The target is the gamma subunit of biotin-independent malonate decarboxylase, possibly just one domain of it. The site is an exposed β-strand edge beside a hydrophobic patch formed by a helix and neighbouring strands.

Target sequence: MSLPLRSLLDALFPRGHDVAVEDSVLTGTASTDDGEVTVIGTADKLEVGVDHALALAETVLASTAAHPHRPIVMLVDTAGQRLARRDELLGINGCFAHLAQTLDLARRRGARLVTLGYGESVSGGCG

Starting 65-residue minibinder: MVEIVYADTLEDALEVLAKAFRAMLRGEFPPEFTSDYFNLILIEREDEDGGIRYEIVIADEPPPN

A model of the two together, with the target as the first chain:
């Protein structure tokens, strides 16, 4: 079971958020006490394909071009993977290398990047 | 460094998560982004007895690139 995306967004961004979900890809912006942030991510346990990765990268590039210091928040709906294993999502094939490079460019240009995995659910029958 | 915080309800878990998240955005608890890892992870864990609890993993470092 994954956590409700709306509850997460409300908790992270109580001042407001304008995040759209299309084909299980999150894009948009949100308001914080310290200004606007760009929000990207995935929902519905999305198995990220080429078109999804390109849409995410395009959003990052646009944010970097218009607002190089605006923070970027990446919300990833995980499928019960190990902790701290973002590379399993992003590094499976060459299209994801492009997304990783655009995120690195954004960071090098001055954007603070915060990544958050939110969909992991574990049934503990052992121990 | 990694910190794990436990919470008994979703509301409490989200409060902990949001606090860590805001500190990271402000640079008060600065993460270093790498391709290897998430800065924050929220996990729902179901015990054998059917109880639900939440873990918040807070990771504030990667090695320098």

Nothing was assayed, and all structures and effects on binding are computed predictions.

In the starting design, the first template, binder strand 2 paired with target T115, G117, E120, V122 and G124. Binder helix 1 laid L14, L17, F21 and L25 over the patch around target L8, L12, F13, V114 and L116.

The R26S, F38Y, I41A variant should bind about as well as the template, which was kept. On strand 2, binder Y38 retained most of the phenylalanine's packing, including target V76 and T78, while the small A41 scarcely reached target L83. Helix position 26 remained peripheral.

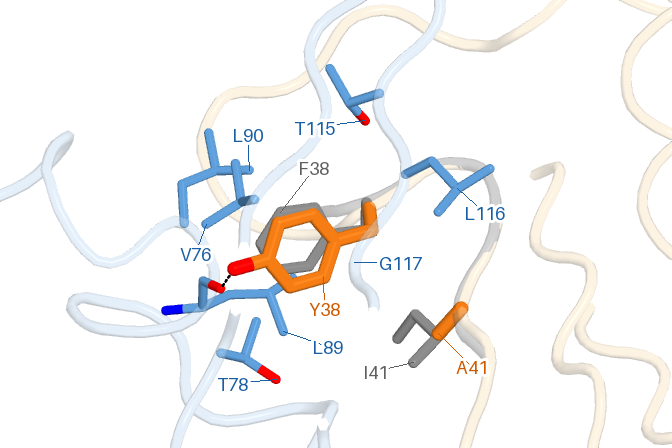
F38Y and I41A near target V76, T78 and T115, with old side chains gray, new ones orange and target residues blue. These views use one predicted model apiece and draw its polar contacts as dashes; the text follows the consensus of the predictions, so the two can differ.

V2I, F33L, Y37Q and P63A yielded an equivalent binder in the model and were not retained. The smaller binder loop residue L33 kept only target L113, and Q37 exchanged packing on target A84 for a backbone hydrogen bond to target T115. Binder positions 2 and 63 made no lasting contact.

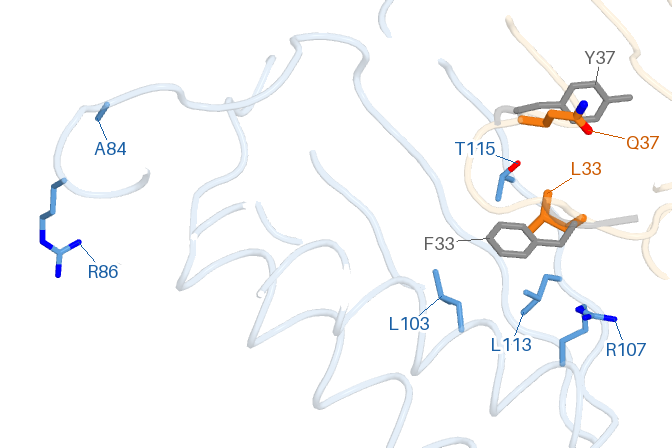
F33L and Y37Q with target A84, L103, R107 and L113.

Against the template, F38M, L40E, R45Q and E48P were predicted to make a far poorer binder. No reliable pose emerged. Binder L40 had paired with the target strand and rested on target L116, so a carboxylate there may have been costly, though the other substitutions cannot be excluded.

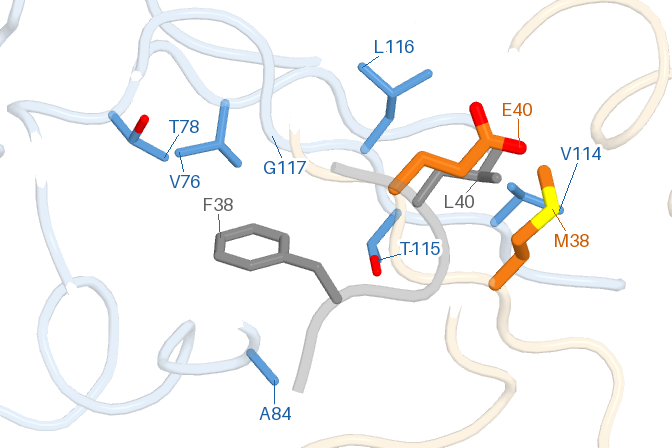
F38M and L40E laid onto the earlier pose, near target V76, T115 and L116.

The S35Q, N39Y, I43V, E44H variant should bind less avidly than the template. The pose shifted, and binder Y39 lost the asparagine's hydrogen bonds to target T115. Binder V43 lost contact, and H44 turned to target M1 instead of pairing with target E120 and V122. Disrupted strand pairing was a likely cause.

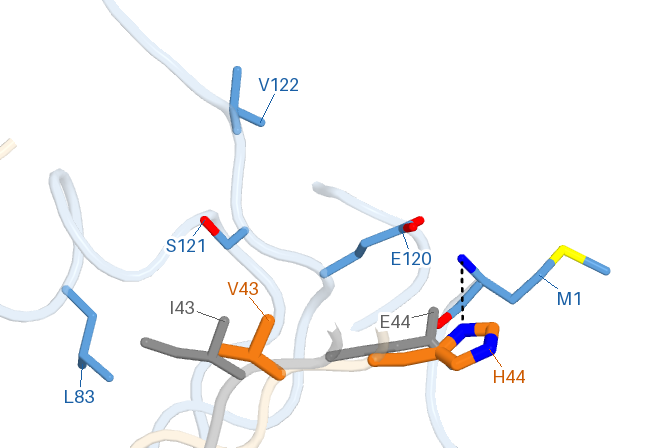
E44H and I43V with target M1, L83, E120 and S121.

R26S, E28R, F38Y and I41A yielded a tighter predicted binder, which became the template. Only the loop substitution E28R distinguished it from the neutral first variant, so arginine made the difference in this background. Binder R28 merely grazed target R112, but binder M24 and G27 gained backbone hydrogen bonds to that residue. Replacing an acid near target D34 may also have helped.

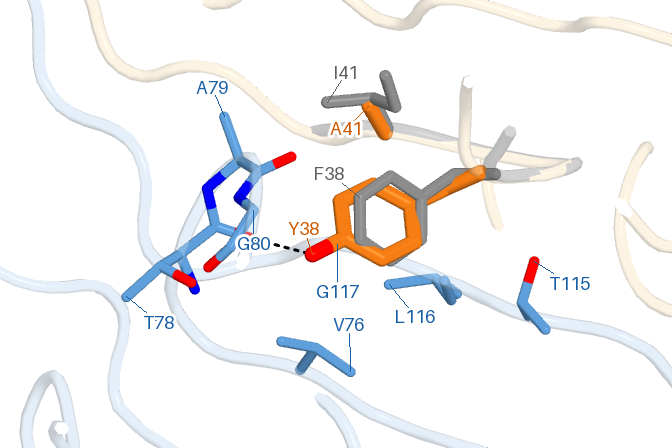
F38Y and I41A with target V76, T78 and G117.

Against this template, A18G, L25F and E44Y were predicted to leave a much poorer binder. In helix 1, G18 remained marginal and F25 spread onto target T32, V37 and V73 but lost the backbone hydrogen bond to target R112. Binder Y44 paired with target G119 and S121 instead of E120 and V122, suggesting that bulk displaced the strand.

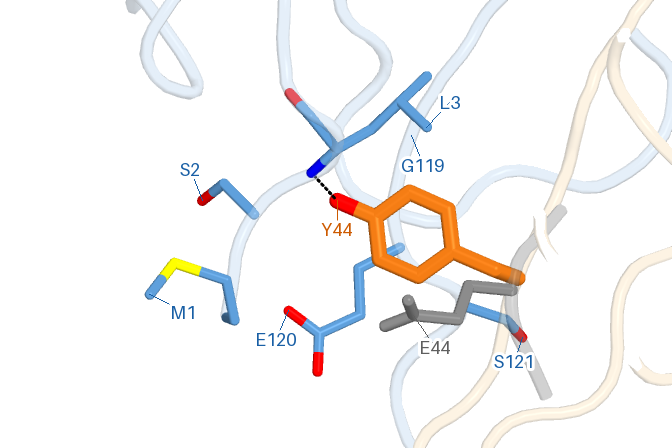
E44Y with target L3, G119, E120 and S121.

The L25V, P31Y, Y38L, I43S variant should bind more weakly than the template. Binder V25 and Y31 both lost contact with target R112, L38 no longer reached target V76 and T78, and S43 left target E120. Thinner packing at several places probably added up.

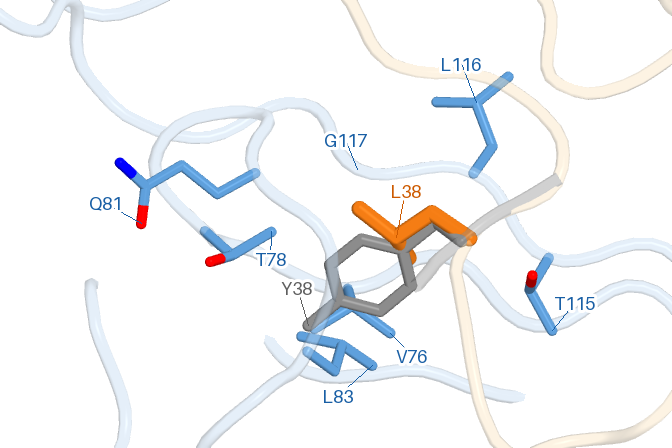
Y38L with target V76, T78, T115 and G117.

F21L, Y38I, L40F and E48Q yielded a far looser binder in the model. The pose moved, with binder I38 now pairing with target L113 and T115 while F40 kept its backbone bonds. Helix 1 lost packing, with L21 leaving target V73, L14 leaving target L8 and L25 leaving target V114.

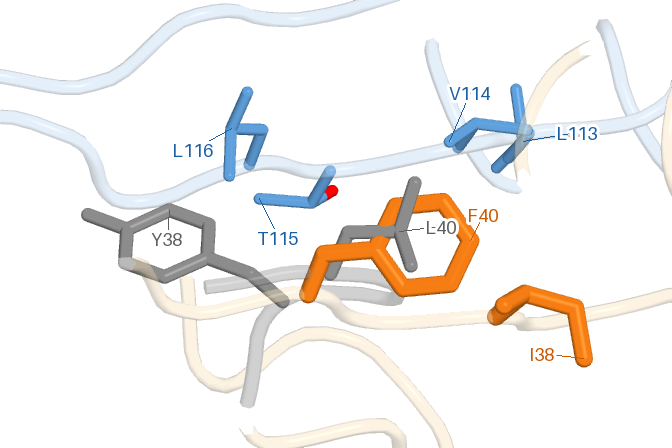
Y38I and L40F near target L113 to L116, with the old binder laid onto the new pose.

Against the template, M24K, F33L and E48Q were predicted to leave binding essentially unchanged and were not adopted. Binder K24 preserved methionine's contacts with target R112 and V114, plausibly because lysine also has a long aliphatic stem. Binder L33 shed some packing and Q48 left target G125, at no evident cost.

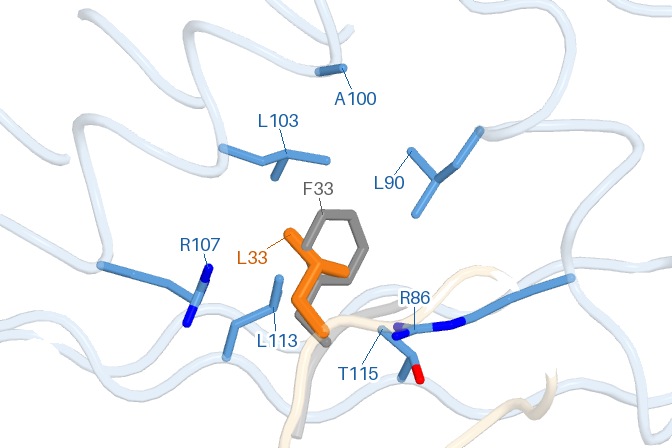
F33L with target L103, R107, L113 and T115.

The M24A, Y37A, E61V variant should bind more avidly, and it became the template. In a shifted pose, binder A24 still touched target V114, A37 settled against target R107 and L113, and the loop backbone at V61 hydrogen-bonded to target R107. Binder R28 formed a salt bridge with target D34. Smaller side chains may have permitted this seating, but no substitution was isolated.

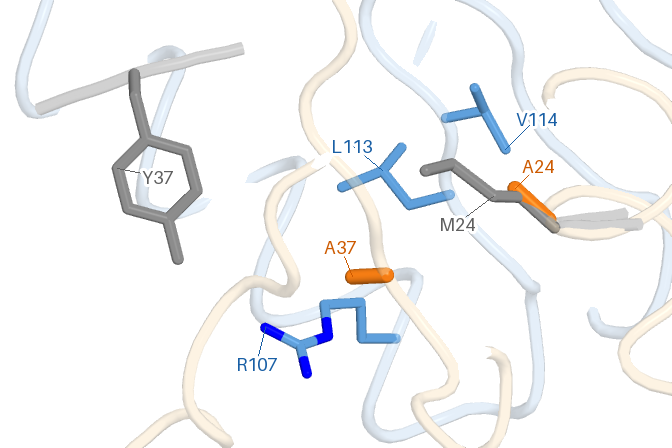
M24A and Y37A with target R107, L113 and V114.

I43Y, R45T and V61W yielded a looser predicted binder. The pose changed as binder Y43 moved from target E120 to T78, T45 gave up packing on target V122, and W61 lost the bond to target R107. Contacts thus weakened on both strand 2 and the C-terminal loop.

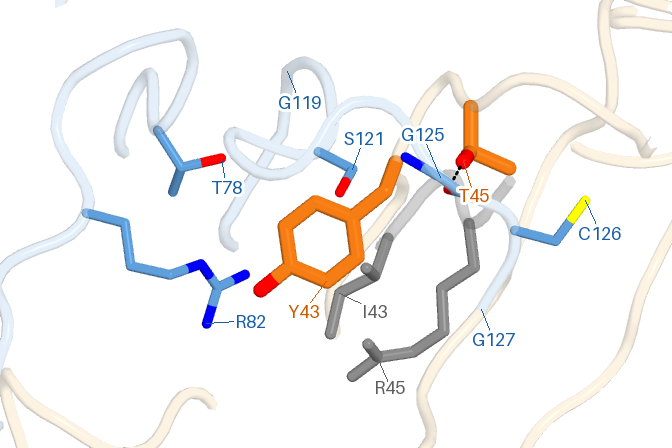
I43Y and R45T with target T78, S121 and C126.

Against the template, R28G, Y38E, R45I and V61A were predicted to make a poorer binder. Glycine removed the salt bridge to target D34, and in the altered pose binder E38 no longer paired with target L113 and T115. Binder I45 hardly reached target V122, and A61 lost target R107.

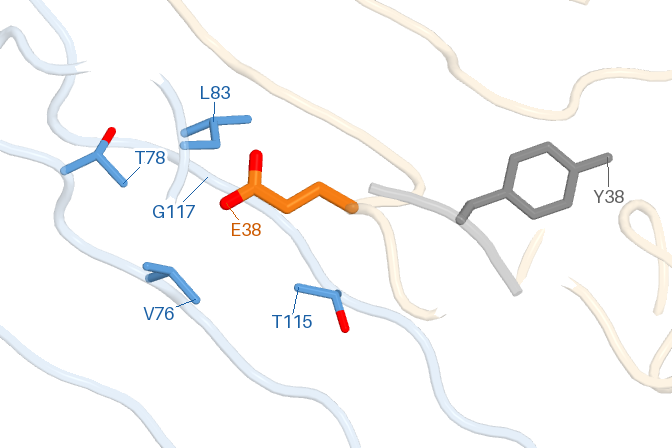
Y38E near target V76, T78 and T115, with the old binder laid onto the new pose.

The L17Y, S26D, L42Q, P64S variant should bind far less avidly than the template. Binder Y17 gained packing on target L3, L8 and Y118, but the pose shifted and Q42 lost its pairing with target G117. Binder D26 put a like charge beside target D34, whose salt bridge disappeared, and S64 left target D104 and R108.

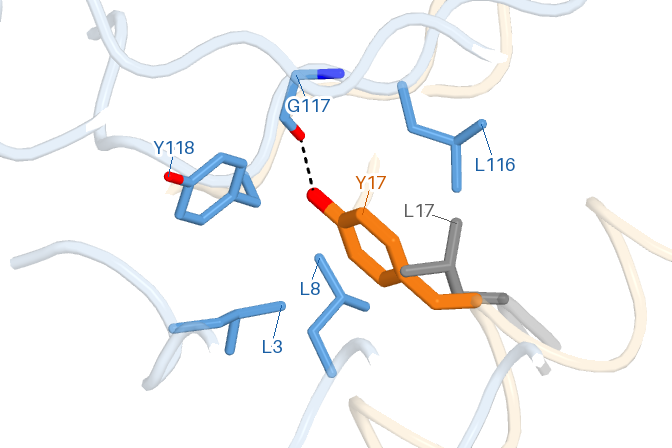
L17Y with target L3, L8, L116 and Y118.

A18G, F21V and R53Y yielded a tighter binder in the model and were carried into the template. Binder V21 kept target L12 and V114 while releasing F13 and V73, and binder R22 gained hydrogen bonds to the backbone of target A11 and L12. Smaller residues may have let helix 1 settle closer, although A18G had also appeared in a much weaker variant. Binder Y53, on strand 3, made no persistent contact.

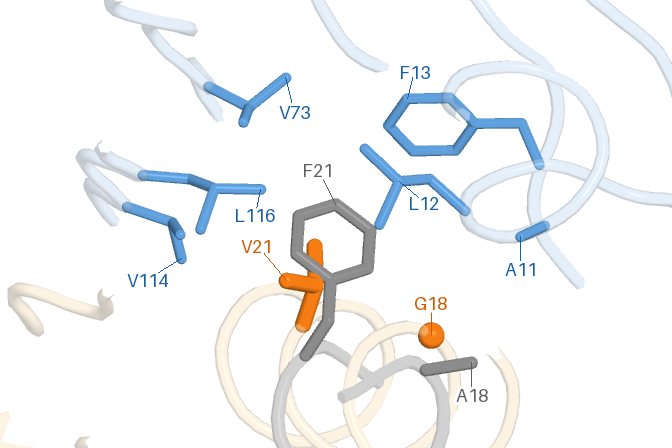
F21V and A18G with target A11, L12, F13 and V114.

Against the new template, Y38F, E44T and V61E were predicted to leave a far poorer binder. Binder F38 and T44 kept their strand pairing, but T44 lost the hydrogen bond to target S121 and packing on target M1. Binder E61 and D36 both loosened their contact with target R107. These modest changes did not fully explain so large a drop.

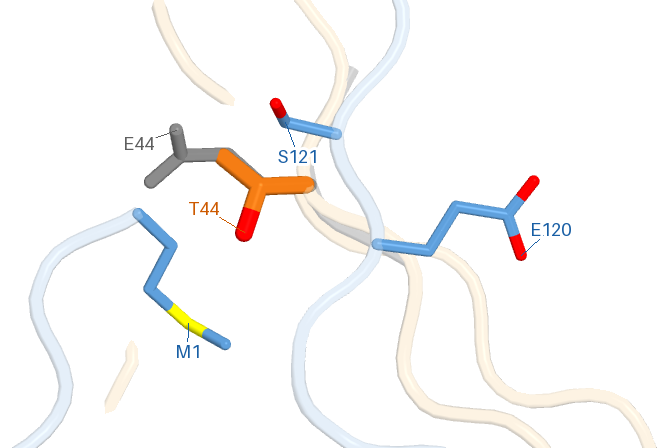
E44T with target M1, E120 and S121.

The A24W, E44A, N65E variant should bind much less avidly than the template. Binder W24 packed on target V114, possibly displacing binder V21, which lost that contact. Binder A44 kept its backbone pairing but lacked glutamate's hydrogen bond to target S121, and the terminal E65 let go of target R108.

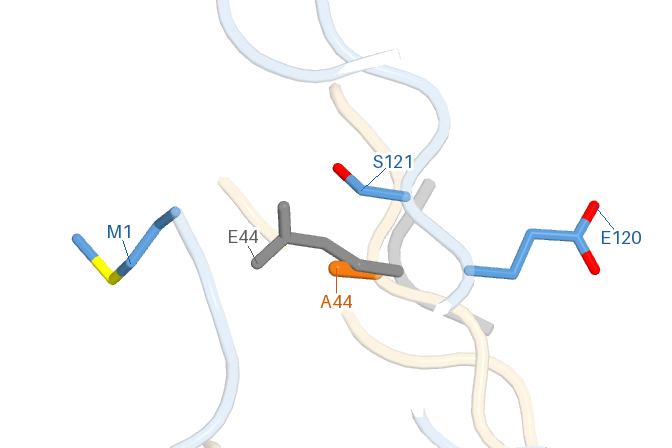
E44A with target M1, E120 and S121.

L25N, A41D and E44K yielded a looser predicted binder. The polar binder N25 abandoned the hydrophobic target residues F13, V73 and V114, keeping only target P71. Binder D41 remained marginal, and K44 lost its pairing with target E120 and V122.

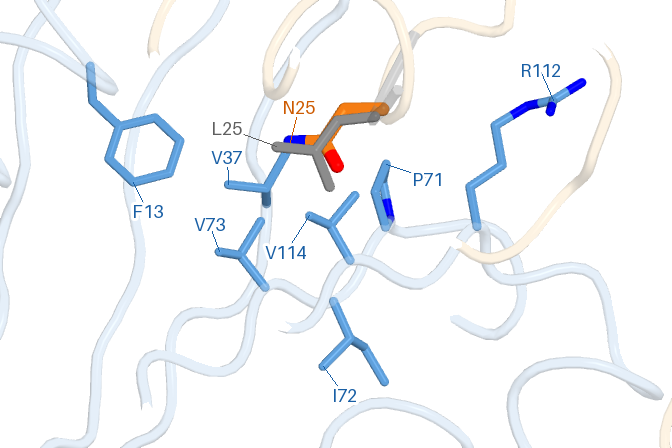
L25N with target F13, P71, V73 and V114.

The best design was the A18G, F21V, R53Y variant, which also carried R26S, E28R, F38Y, I41A, M24A, Y37A and E61V. It was predicted to bind far better than the start, with a confidently modelled interface.

Final sequence: MVEIVYADTLEDALEVLGKAVRAALSGRFPPEFTSDAYNLALIEREDEDGGIYYEIVIADVPPPN

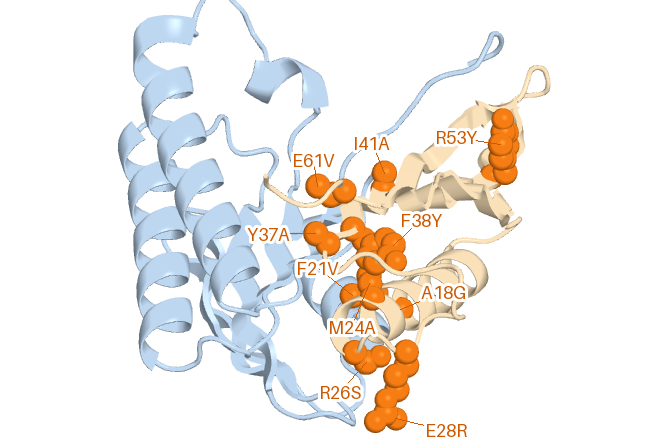
The final complex, with the target pale blue, the binder pale orange and side chains that differ from the start as orange spheres.

For this target, the predictions favored a binder strand paired continuously from target L113 to G124, through binder D36, Y38, L40, L42, E44 and E46. They favored leucine at binder 40 and 42, isoleucine at 43 against target E120, and arginine at 45 against target V122. Every variant replacing binder E44 fared worse, though each carried other substitutions.

Over the hydrophobic patch, the predictions favored aliphatic binder residues L14, L17, V21 and L25, with small residues at 18 and 24 and R22 bonding to the target backbone. At the rim they favored binder R28 opposite target D34, D36 and a small A37 at target R107, and the binder loop from V61 to N65 along target R107 and R108. The changes to avoid, all inferred from combined substitutions, were added bulk at binder 17, 24 and 25, polar residues at 25, 40 and 42, and an acid beside target D34.